Q: What is the target, and where does the binder sit?

A: It is an NAD dependent epimerase/dehydratase family protein from Ascomycota. A 70-residue helical minibinder lies across a partly hydrophobic helix face and neighboring loops. All structures and effects here are computed, not measured, with each outcome resting on how a structure prediction rates the interface.

Q: The target sequence is: MIPPVIYGVSTREKRLSIQLPTMVRYSIKHGYPGVIGDGLAVWNQVHVKDLARGYLTLLHWLEHASCEHVAENPYFFCENGQELSWGQCAAEIGRVLHKAGKVADPTPKTIPPEHYNDLFGEYSGLVIGSNARNRANRLRKLGWEPQEKSTFASLTEDEIPMILQETGEFRGYAAPVASGKFEGKK

The starting binder is: SKKEKDFLKDLFYLEEYMKVLDELRKIANKKDYIKIFNIFVFHLKKKASPENKKFILKKFKKYYKKYLKN

Predicted starting complex, target first:
């Protein structure tokens, strides 16, 4: 299964996703919502609860599907039916954080390359500036459909409030990426 | 570099799988989430970079002991 941007908060462990929360943390640190380049690249999103049901739907299909059908097209996409530009995501982050008094200027700005270490280092454009326009048509034909709140509703209601409670300085993912190691973050 | 790109990929799969497993424990029966857990372990065991593989497998082992063993 090939998911796009995953959003939402896991129920028990309260796990945040990587991409949009990183943009939020960047905005708090630097005082403005940022985008890579012009922010016009478009990506799909899926809520983690909808994604989990997608994996379960796919598992049940694989248990009953013929080997011939699986070999013909093994790829499935999972997405909530919405296409958002990274600039639209940054604008919403700016709006919410400005209303909360956390940024002075809600207007998205291009992130200068010297700040990429507060994101994903040299791969920041790949992670939060790339295009992906895929549809979950095959998964929907199996009876799956998105049921959870929208990307922006989750970001505003669930995710940003959790991020605002975080302590310490956000330093991005550049150091873990450069070292090739997972640090004990939990 | 290729190592840095592979590390980001490993990080994203690990985070995705952990979040999915958290939600599956709520909506799937034990048989189904154990199957998906094993598929996730198998996939990352094959694809993870050598430097990250031990840490990733340790995370899955800890997850299994805490949530799935019983």

What does the swap I36->L do? In binder helix 2, I36 rests against target Y55, L56 and L59.

A: Predicted affinity is essentially unchanged, so the start remains the working design. Leucine reaches the same residues, suggesting either hydrophobic shape fits.

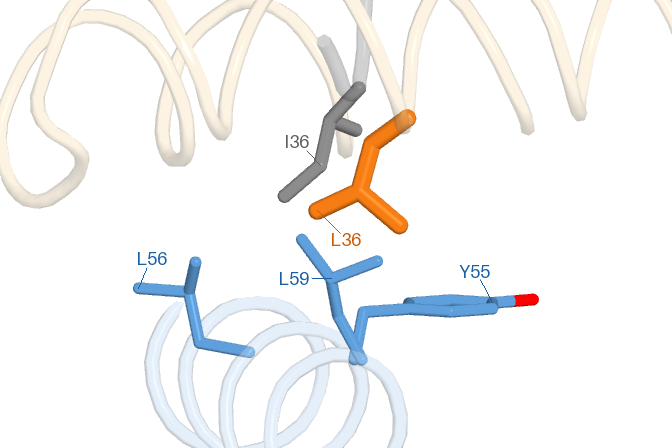
I36->L beside target Y55, L56 and L59, with the old side chain gray, the new one orange and target residues blue. In every panel, a dashed line is a polar contact in that particular model; a bond that most other predictions lack is treated as absent in the text.

Q: What about L11->M + F12->Y + E23->L + F55->W? Binder L11 and F12 touch target I18, E23 hydrogen-bonds to target T11, and F55 meets target F182.

A: Predicted affinity decreases sharply, and the swaps are dropped. The binder cannot be placed reliably, so contacts cannot identify a culprit.

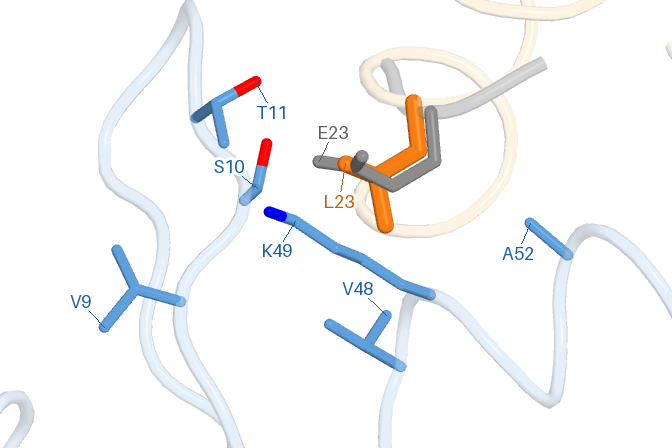
E23->L near target S10, T11, V48 and K49.

Q: And K19->D + V20->I + Y67->Q? Binder K19 lies against target R15 and hydrogen-bonds to G8 and S17. V20 touches target L51, A52 and Y55, while Y67 hydrogen-bonds to target E13.

A: The modelled interaction gets stronger, making this the working design. D19 forms a salt bridge with target R15, I20 keeps valine's partners, and Q67 makes a backbone hydrogen bond with target R12. Removing a positive charge beside R15 plausibly helps, though no swap is isolated.

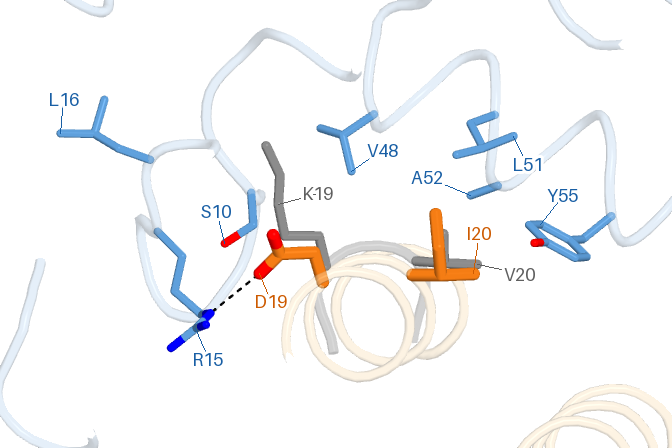
K19->D + V20->I with target R15, L51, A52 and Y55.

Q: How does Q67->R fare, replacing that helix 3 glutamine bonded to target R12?

A: It is predicted to destabilize the complex, so Q67 stays. Arginine pairs with target E13 but also approaches target R12, where repulsion may outweigh the new salt bridge.

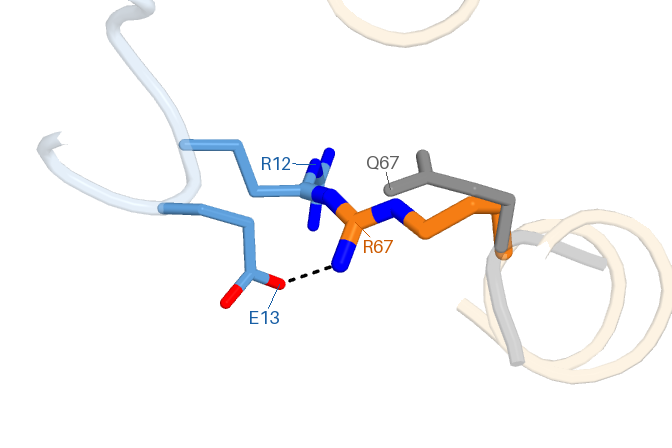
Q67->R beside target R12 and E13.

Q: This round is K5->M + Y63->W + Q67->E. Binder K5 pairs with target E122, Y63 touches target E13, and Q67 bonds to target R12. What happens?

A: The variant is less likely to bind, by the model, and is set aside. M5 touches target Y123 and L126 but has no salt bridge, and W63 hydrogen-bonds to target E13. E67 attracts target R12 while facing E13, so perhaps either charge is awkward beside this mixed pair.

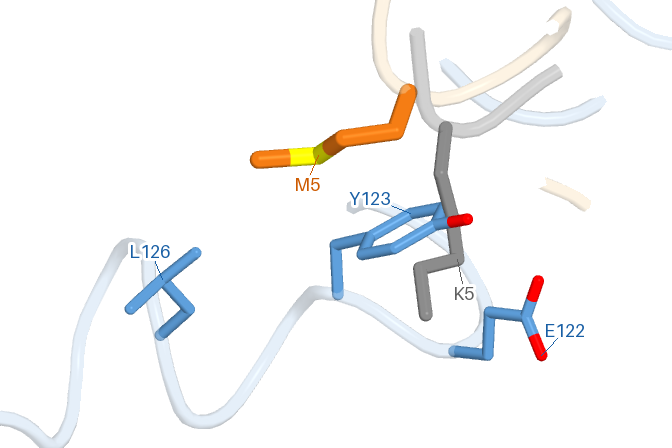
K5->M with target E122, Y123 and L126.

Q: What of L8->R + A28->L + D32->E + I36->V? Binder L8 sits among target F120, Y123 and Y173. The others touch target L56, and D32 also hydrogen-bonds to target H60.

A: The set is expected to reduce affinity greatly and is not kept. No dependable arrangement emerges. Putting a charge in leucine's aromatic surroundings could be costly, but the other swaps may contribute.

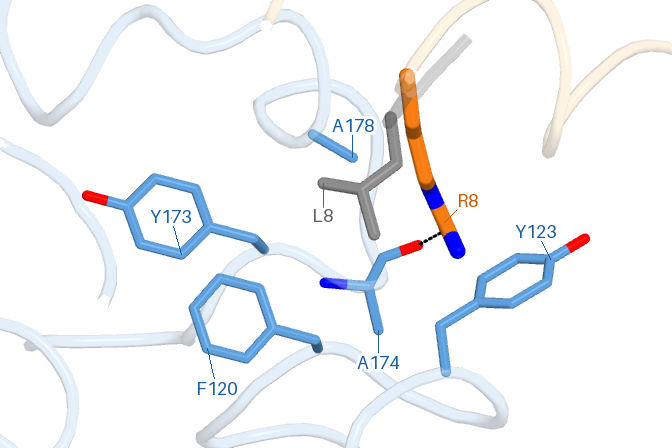
L8->R among target F120, Y123 and Y173.

Q: And F7->L + M18->Q + E23->R + K59->L? Binder F7 touches target V177, E23 contacts target T11, V48 and K49, and M18 and K59 only graze the surface.

A: The modelled interaction gets much weaker, so the working design stands. The binder's placement is uncertain, leaving repulsion between R23 and target K49 as only a guess.

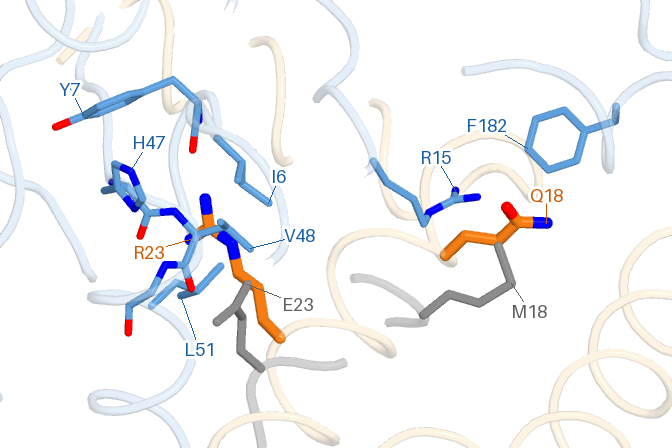
E23->R + M18->Q laid onto the earlier design's pose, near target R15, V48 and K49.

Q: What does E15->D do alone? In binder helix 1, E15 pairs with target R15 and hydrogen-bonds to target Y173.

A: Predicted affinity holds about steady, and E15 stays. Aspartate preserves both interactions, so the shorter acid apparently reaches far enough.

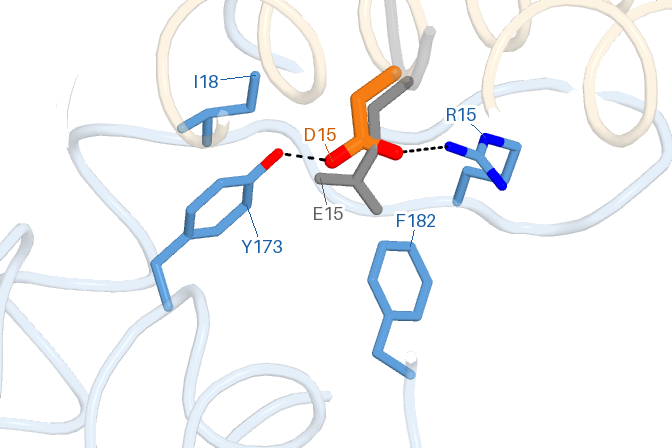
E15->D with target R15, I18 and Y173.

Q: How about F12->P + L24->F + K26->H + K35->P? Binder F12 nestles against target I18, F120, V127 and Y173. L24 touches target A52 and L56, K26 meets target T11, and K35 pairs with target E63.

A: Predicted affinity decreases, and none is retained. P12 keeps only target I18 and V127, P35 loses the salt bridge, F24 meets target Y55 and L56, and H26 stays by T11. Both prolines fall within helices, which they may distort.

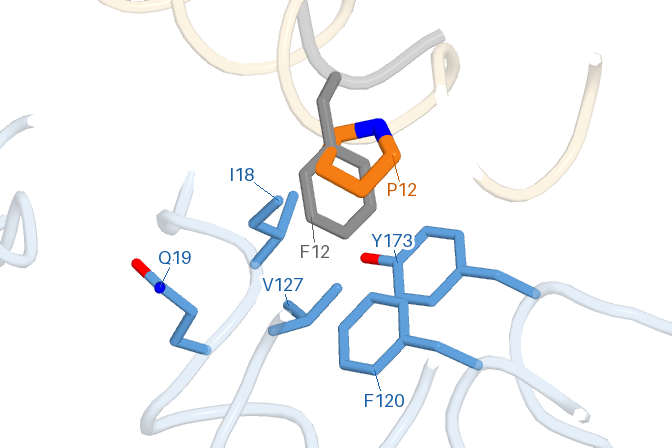
F12->P near target I18, F120, V127 and Y173.

Q: And K5->R + F12->L + I39->L? Binder K5 pairs with target E122, F12 fills that same hydrophobic patch, and I39 brushes target L59.

A: Together they are predicted to destabilize the complex and are discarded. R5 loses the salt bridge, L12 retains only target I18, and L39 has no consistent partner. Poorer coverage of the patch and the lost charge pair are both plausible causes.

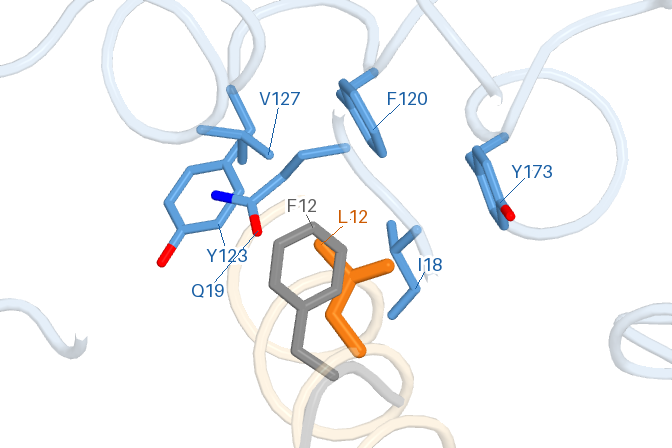
F12->L with target I18, F120, V127 and Y173.

Q: What about E23->V? In binder helix 1, E23 hydrogen-bonds to target T11 and lies against S10, V48, K49 and A52.

A: Predicted affinity increases, and V23 joins the working design. Valine gives up T11 but keeps the other neighbors. A compact nonpolar side chain probably suits this spot better than a charge that must shed water to fit.

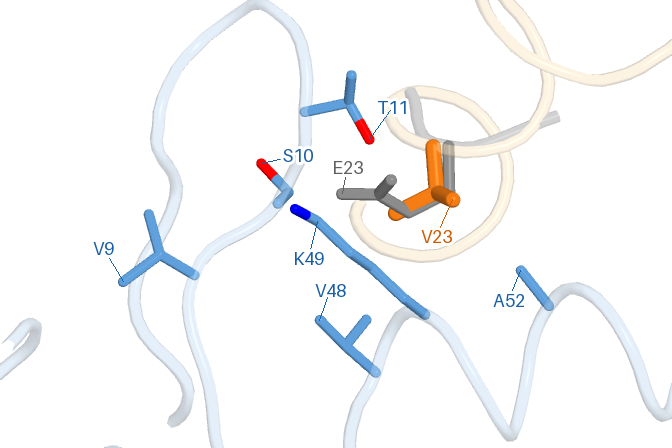
E23->V among target S10, T11, V48, K49 and A52.

Q: The next round is L11->Q + E15->D + K26->S + Y63->F. Binder L11 now touches target F182, E15 pairs with target R15, K26 meets target T11, and Y63 hydrogen-bonds to target E13. What follows?

A: The combination is expected to enhance affinity and is carried forward. Q11 makes a backbone hydrogen bond with target Y173, and D15 bonds to Y173 while holding R15. S26 stays by T11, and F63 leans on R15. Better engagement of Y173 may help, although E15->D alone made little difference earlier.

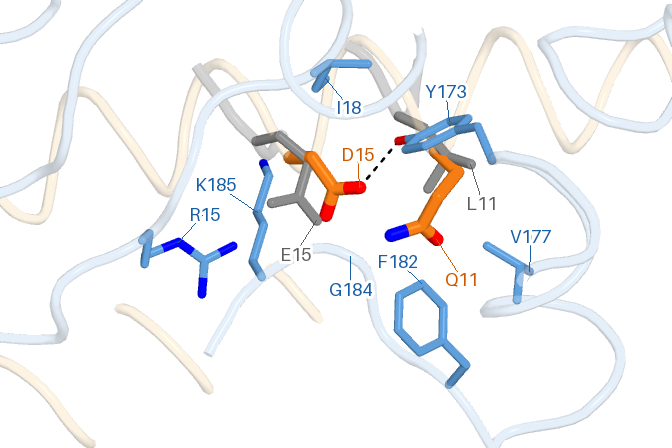
E15->D + L11->Q near target R15, Y173 and F182.

Q: And F7->L + F12->Y + S26->D + I36->A? Binder F7 touches target V177, F12 meets target I18, Q19, V127 and Y173, S26 sits by target T11, and I36 covers target Y55, L56 and L59.

A: By the model, binding is about equally likely, so nothing changes. L7 keeps V177, Y12 hydrogen-bonds to Q19, D26 adds target R12, and A36 scarcely reaches L59. Gains may offset losses, or these positions may be tolerant.

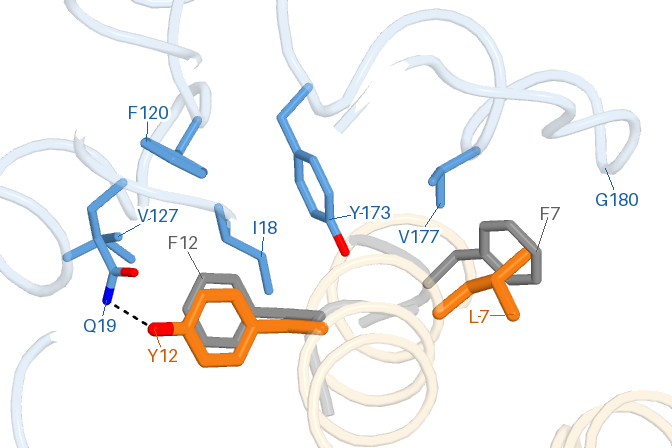
F12->Y + F7->L with target I18, Q19, Y173 and V177.

Q: What does D19->S do, given binder D19's salt bridge with target R15?

A: The modelled interaction is about as strong, and D19 remains. Serine hydrogen-bonds to R15, suggesting that a small polar partner suffices without a negative charge.

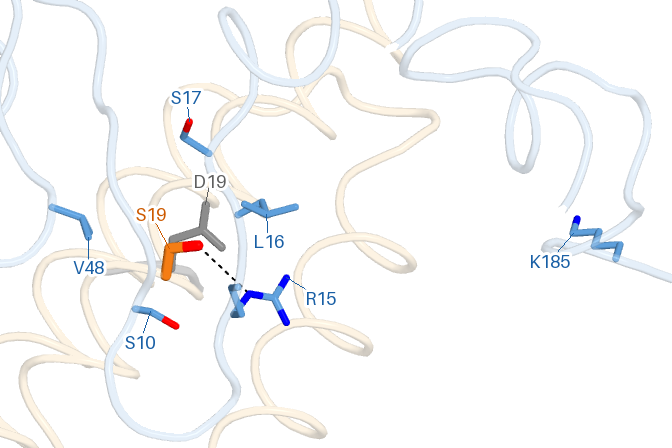
D19->S near target R15, L16 and S17.

Q: How about D15->I + M18->W + I27->D + K47->I? Binder D15 bonds to target R15 and Y173, M18 touches R15, I27 rests on target A52, R53 and L56, and K47 has no regular partner.

A: Predicted affinity decreases, so the working design is unchanged. I15 trades its polar bonds for contact with target I18, W18 adds target A178, D27 hardly reaches L56, and I47 remains unengaged. Losses at binder positions 15 and 27 seem the likeliest causes.

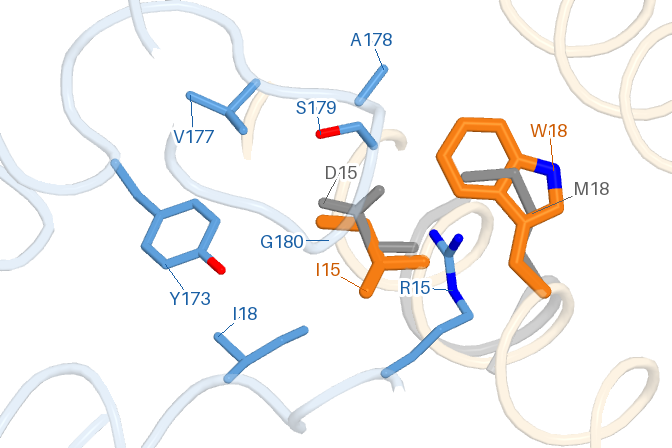
D15->I + M18->W with target R15, I18, Y173 and A178.

Q: Which design comes out best overall?

A: The one carrying L11->Q + E15->D + K19->D + V20->I + E23->V + K26->S + Y63->F + Y67->Q. Its interface is confidently modelled, and its predicted affinity is far above the start's.

Its sequence is: SKKEKDFLKDQFYLDEYMDILDVLRSIANKKDYIKIFNIFVFHLKKKASPENKKFILKKFKKFYKKQLKN

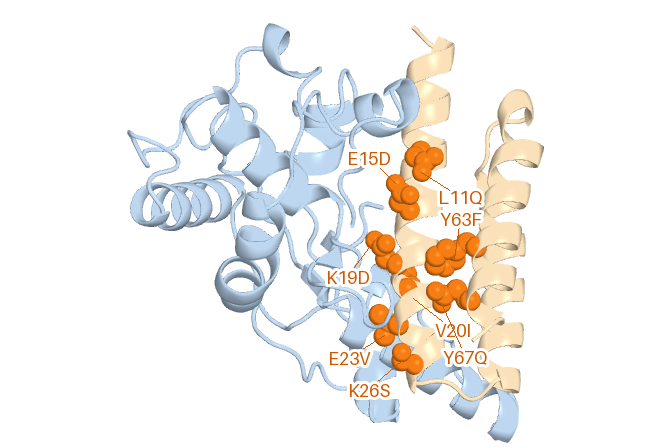
The whole final complex, with the target pale blue, the binder pale orange and side chains that differ from the start as orange spheres.

Q: What does this target want from a binder?

A: The predictions favor an interface carried mainly by binder helix 1. Nonpolar I20, V23, L24 and I27 cover the target helix from V48 to L56, with valine at 23 the only gain traced to a single swap. Binder L8 and an aromatic residue at 12 cover the patch around target I18, F120, Y123 and V127, while position 36 in helix 2 appears more forgiving.

Around target R15, the predictions favor an acid at binder position 15 and aspartate or serine at 19. They also favor neutral glutamine over arginine at 67, beside target R12 and E13. On the weaker evidence of combined swaps, they suggest keeping binder K5 paired with target E122 and avoiding helix prolines, arginine at 8 or 23, and aspartate at 27.